Fitting a nanobody to a mixed surface on a DUF2513 protein

How does a binder cover a surface that is both greasy and charged? Our site, on a DUF2513 domain-containing protein from Hyphomicrobiales, is largely helical and sets aromatic and aliphatic side chains among acids and bases. Burying the nonpolar groups is favorable, but a polar group stripped of water needs a new partner. Nothing here has been tested at the bench, and all structures and effects on binding are computed.

The target, which may be one domain of the protein, is: MDLIRELMLKLEAIPLRAGGIFHLEPEDSEISVPGYDADAIAYHLSLINDAGLIDDGGIRPMVGIGFRGFTWEGHDFIDSVRDPEIWKRTSVAVKEVGGFTLDLVKSLAKGFIKKQIEQHTGVQLDL

The starting nanobody is: QVQLVESGGGLVQAGGSLRLSCAASGYIDSFRYVGWFRQAPGKEREGVAAMVLVNGQLLYADSVKGRFTISRDKGKNTVYLQMDSLKPEDTATYYCAAFDRLFDLSGYAQWGQGTQVTVSS

Predicted structure:
């Protein structure tokens, strides 16, 4: 699940042109993640797309994915897990629960963000 | 500090149209998003439409996709929400906001005061 986050961070860094759709292949340097081969990247890109986190622009290539930005759900997810300290705490909590879904990861990350903000400001939030 | 002022709300019959305006009095491009939320009585505030400020990508809630259009006039520092084919379910107070996370952290977004939209059947 570290790979899903790392891939979404790589995707976020791609400079998008208005109306443009990128065709991304697992071997592309823009989405290369150390420690993962092209097969692992291809599989996790398909998971991200099937989860509805990216807008593929309606392109269904035989190899790779189309990419023209994140969906609302994709933005919501990466905003929850982008901070490395939030991600560290979330990953530990996910392992303690013994289960893993993107919804669980997102909910835990939002909880840690709320706690972090309350500790820094003294303001109680309702997420 | 950014100030946001909504206008353009009102009473309209179902099937009608309204255009909301959000005038900003400061620099909003330091935020990741600008957009519109709404809250009906007794319900949680929900996202309606947003613009990703770095690249202009437009985001819509499923319930409004195809009916609502968000746009921006950079020269006027103003964000618009064109609402077409309005339904009674769209009745709510509509808020403009500038924010860095798409999910609501009420105490840390820059919000306007809201404008009421009422859609009669």

Residues are numbered sequentially along each chain, not by an antibody scheme.

We begin in the binder's CDR3 with D100→V/L102→I. D100 only grazes target D79, while L102 rests on target W72 and hydrogen-bonds to D79 through its backbone. The result is a predicted gain, and both replacements stay. I102 keeps those contacts and adds target H75 and D76. Binder F103 shifts from target D79, S80 and K110 toward W72 and D76, and binder L59 picks up target T71. Isoleucine may fit this helix better, or losing an acid near D79 may help; the pair cannot tell us which.

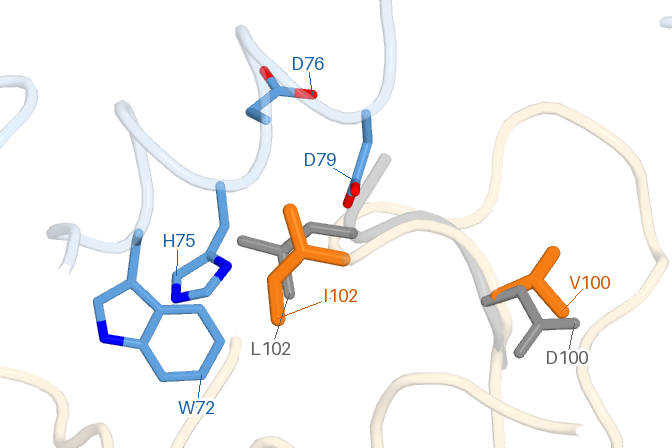
L102→I/D100→V beside target W72, H75, D76 and D79, with old side chains gray, new ones orange and target residues blue. Here and below, any dashes link polar atoms that lie close in one sampled model; the text follows the consensus of the predictions, so the two can differ.

Next comes Y33→F/Y108→N. In CDR1, Y33 packs against target H75 and D79 and hydrogen-bonds to both, while Y108 in CDR3 has no lasting contact at this stage. The predicted loss is large, and the model cannot place the mutant reliably. I suspect the missing hydroxyl at 33, though two things have changed at once.

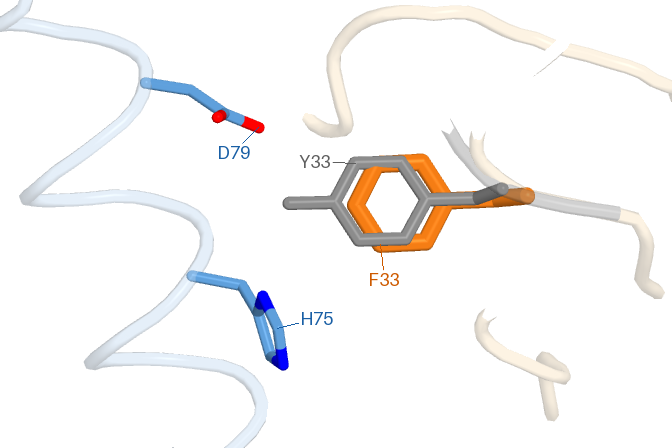
Y33→F with target H75 and D79.

F103→R replaces the CDR3 ring that now lies on target W72 and D76. Predicted binding is essentially unchanged, so we keep phenylalanine. The arginine stays against D76 and forms a salt bridge with target E73, but it leaves W72, and binder L105 loses target I113 and L127. The new charge pair probably just offsets the lost packing.

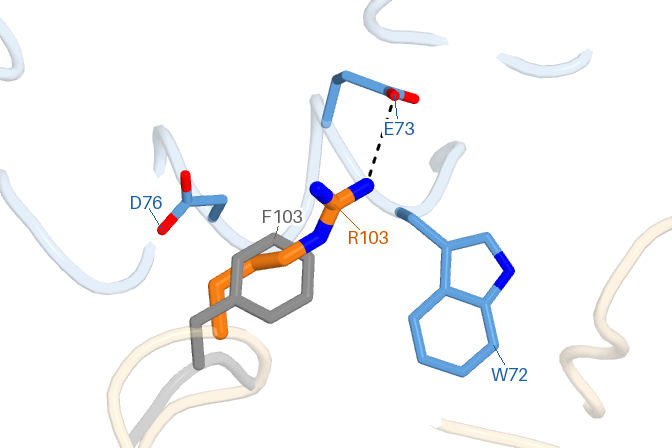
F103→R with target W72, E73 and D76.

In CDR2, L59→I alters a leucine that spans target T71, W72 and H75. Against the best design so far, the prediction is a draw, and leucine stays. Isoleucine holds W72 and H75 but not T71. Binder V52 loses target H75, binder Y60 loses its backbone hydrogen bond to W72, and F103 drifts back toward target D79, S80 and K110. A similarly sized aliphatic group seems tolerable here.

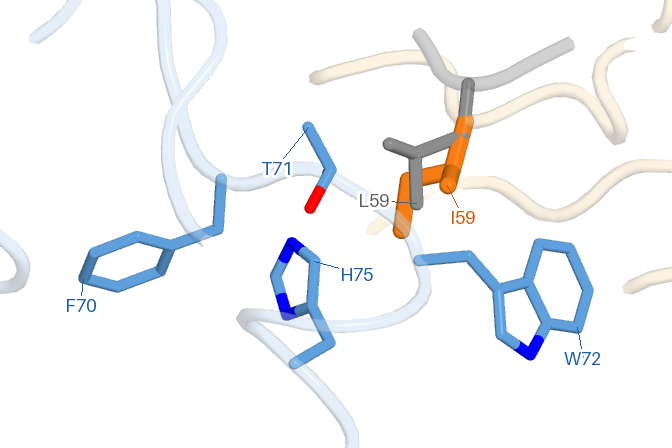
L59→I with target F70, T71, W72 and H75.

Now consider F31→Y/R101→M/L105→V. F31 in CDR1 has no stable contact. In CDR3, R101 lies against target D79 and I113, and L105 against target K110, I113 and L127. Together they give a predicted gain and are carried forward. Y31 still makes no stable contact, M101 keeps the arginine's partners, and V105 retains only I113. These contacts do not explain the improvement, and no single replacement can claim it.

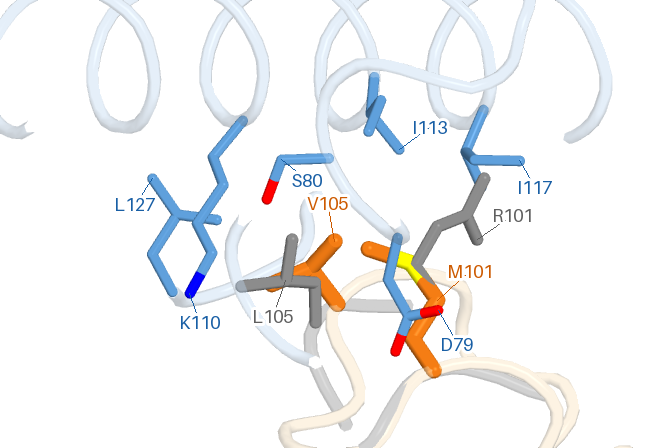
L105→V/R101→M with target D79, S80, K110, I113, I117 and L127.

Y33→F on its own removes just the hydroxyl from the ring that packs and hydrogen-bonds with target H75 and D79. That is enough for a large predicted loss, with no trustworthy pose. The likely reason is that phenylalanine would cover these polar groups without offering them a partner. It could also account for the earlier double mutant, leaving the effect of Y108→N unknown.

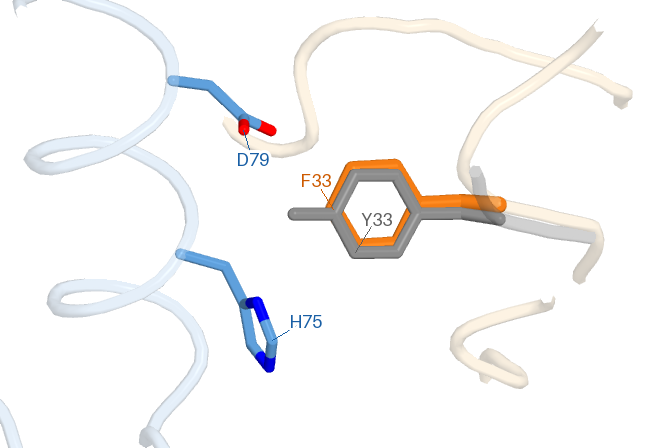
Y33→F alone, with target H75 and D79.

Y33→E/L59→W/V105→A touches all three loops: the tyrosine on target H75 and D79, the leucine across target T71, W72 and H75, and the valine on target I113. Here the model predicts a heavy loss and finds no convincing arrangement. Glutamate would bring a negative charge up to D79, tryptophan may crowd its site, and alanine offers less surface. Any of these could contribute.

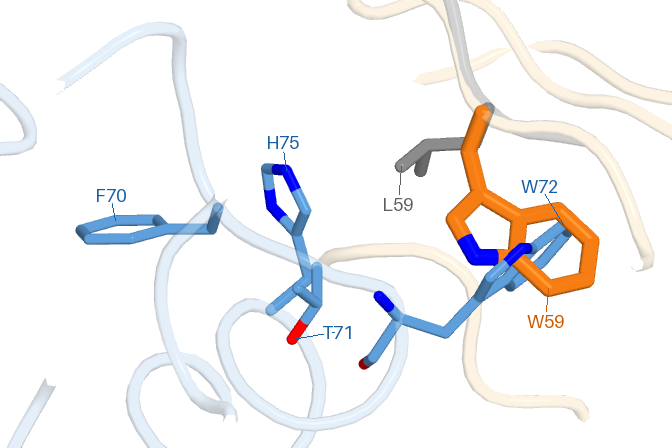
L59→W laid onto the earlier design's pose, with target F70, T71, W72 and H75.

With Y33→R/M101→Y/I102→A, we change three binder residues that meet target D79. Y33 also engages target H75, M101 reaches target I113, and I102 covers target W72, H75 and D76. Again the predicted loss is large and the pose uncertain. Arginine might suit an aspartate in principle, but it probably cannot copy the geometry of tyrosine's ring and hydroxyl. Trimming I102 could be costly too.

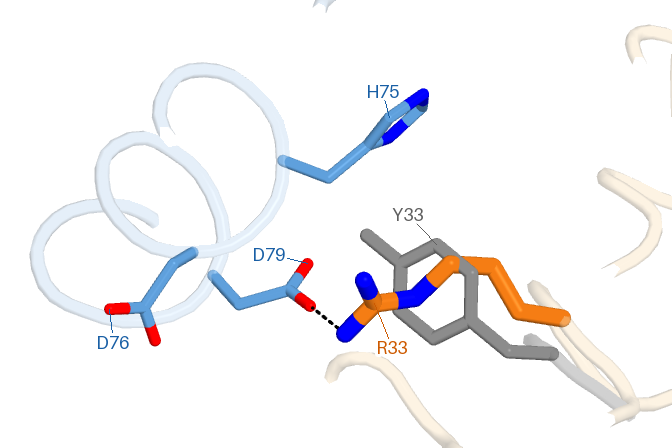
Y33→R with target H75, D76 and D79.

S106→T adds a methyl group to a CDR3 serine that just brushes target I117. We get a predicted gain, and this becomes the best design so far. Threonine now packs against I117, plausibly because the methyl closes a small gap beside that nonpolar side chain.

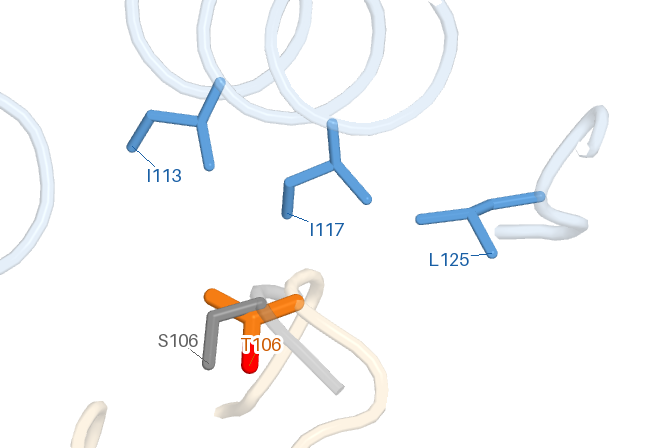
S106→T with target I113, I117 and L125.

The mutant A50→S/F103→A/T106→S changes a CDR2 alanine on target W72, the ring on target W72 and D76, and the threonine on target I117. It suffers a steep predicted loss. S50 still meets W72, but A103 only skims target D76 and K110, and S106 scarcely reaches I117. Undoing the threonine presumably costs something. Alanine at 103 may add to that, since, unlike arginine, it offers nothing in exchange for the ring.

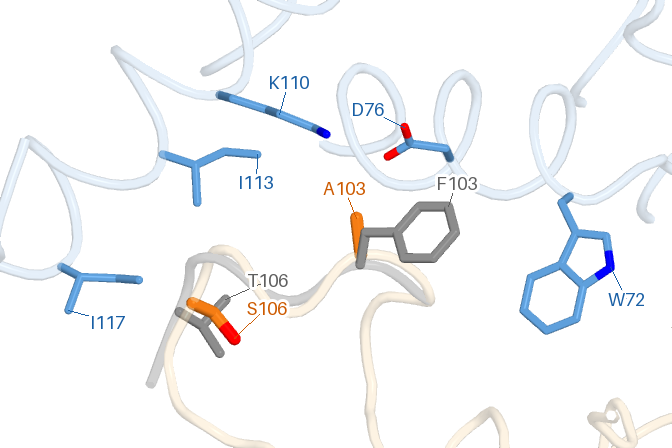
F103→A/T106→S with target W72, D76, K110, I113 and I117.

Back in CDR2, we try Q57→I/L59→W. Q57 lies against target G69 and hydrogen-bonds to target H75 and the backbone of target F70, while L59 covers target T71, W72 and H75. A large predicted loss follows, without a dependable pose. Isoleucine's side chain cannot make those hydrogen bonds, and tryptophan may be too bulky. Since L59→W appears only alongside other replacements, its share is unresolved.

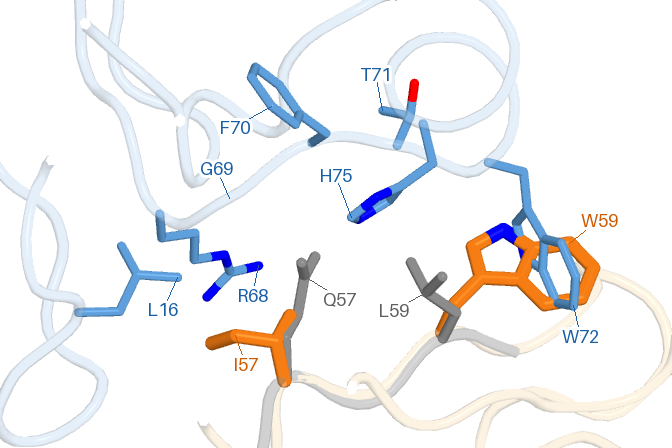
Q57→I/L59→W laid onto the earlier design's pose, with target L16, R68, G69, F70, T71, W72 and H75.

R32→L/F103→W pairs CDR1 with CDR3. R32 forms a salt bridge with target E12 and lies against target R82 despite their like charges; F103 sits on target W72 and D76. The model gives a severe predicted loss and no clear binding mode. Leucine would relieve the repulsion but forfeit the salt bridge, and the larger ring may not fit at 103. We cannot separate the two.

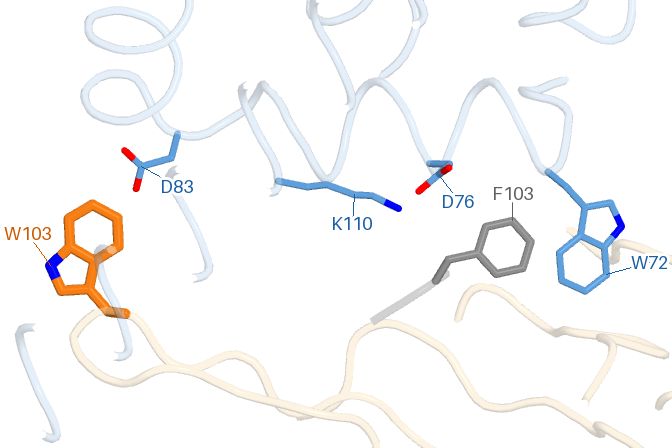
F103→W laid onto the earlier design's pose, with target W72, D76, D83 and K110.

L59→A shortens the binder's leucine over target T71, W72 and H75. This single replacement brings a large predicted loss, and the complex is no longer modelled with confidence. Since isoleucine is tolerated, the position probably needs enough nonpolar bulk to cover W72 and H75, which a methyl cannot supply.

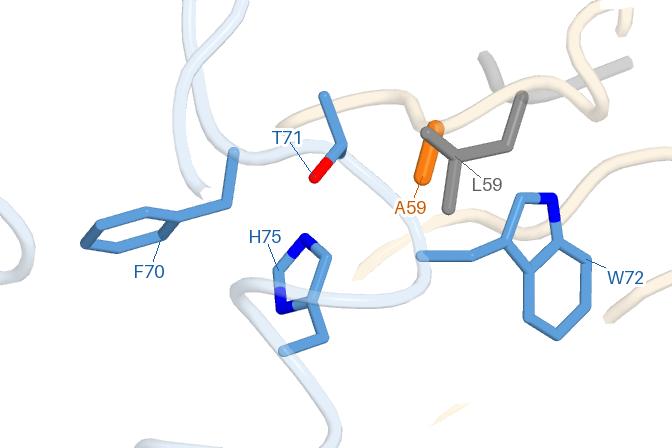
L59→A with target F70, T71, W72 and H75.

V52→Y puts an aromatic ring in place of a CDR2 valine that touches target H75. The outcome is a predicted gain, and we keep it. Y52 holds H75 and extends to target E12, packing against it and making a hydrogen bond. Binder Y108 also settles on target I117. Tyrosine seems to have room here, with a carboxylate in reach of its hydroxyl.

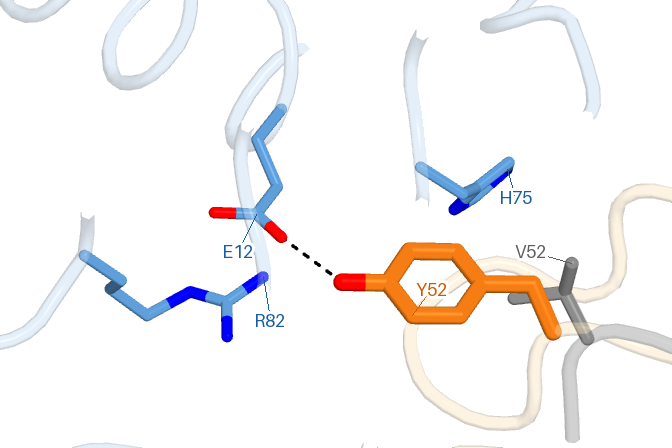
V52→Y with target E12, H75 and R82.

T106→W enlarges the CDR3 residue resting on target I117. The predicted loss is large, with no reliable pose, so threonine stays. A space that welcomes an extra methyl is probably too tight for an indole.

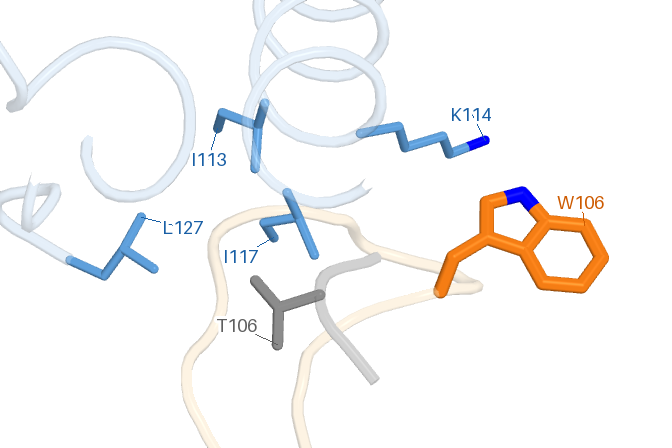
T106→W laid onto the earlier design's pose, with target I113, K114, I117 and L127.

The best design overall carries F31→Y/V52→Y/D100→V/R101→M/L102→I/L105→V/S106→T. It shows a large predicted gain over the start, and its interface is modelled with confidence.

Its sequence is: QVQLVESGGGLVQAGGSLRLSCAASGYIDSYRYVGWFRQAPGKEREGVAAMYLVNGQLLYADSVKGRFTISRDKGKNTVYLQMDSLKPEDTATYYCAAFVMIFDVTGYAQWGQGTQVTVSS

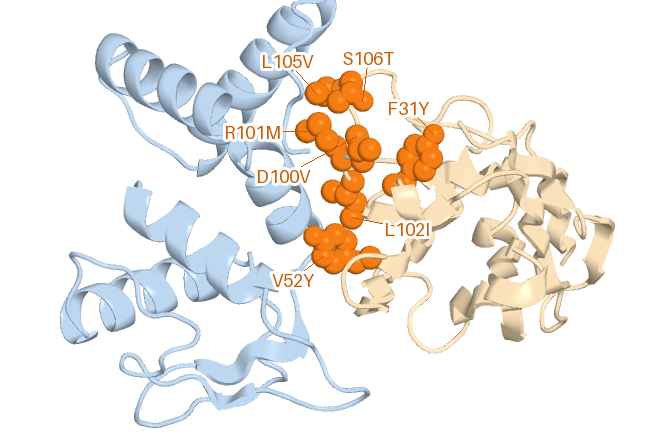
The whole final complex, with the target pale blue, the binder pale orange and side chains that differ from the start as orange spheres.

So what does this target want? The predictions favor a close fit along the helix bearing target W72, H75, D76 and D79. The clearest requirements in the binder are tyrosine at 33, hydrogen-bonding to H75 and D79, and leucine or isoleucine at 59, covering W72 and H75. Tyrosine at 52 is favored for reaching target E12, and threonine at 106 for meeting target I117.

With less certainty, since they change only in combinations, the predictions favor keeping binder R32 for its salt bridges with target E12 and D126, Q57 for its hydrogen bonds, and I102 for its packing and backbone bond to target D79. At 103, phenylalanine and arginine do about equally well. Binder V100, M101, V105 and Y108 finish the interface with packing spread over target K110, I113, K114, I117 and L127.

The predictions warn against removing the hydroxyl at 33, shrinking 59 to alanine and putting tryptophan at 106. On this surface, they favor nonpolar groups sized to the space, with hydrogen-bonding partners wherever the binder covers the target's polar groups.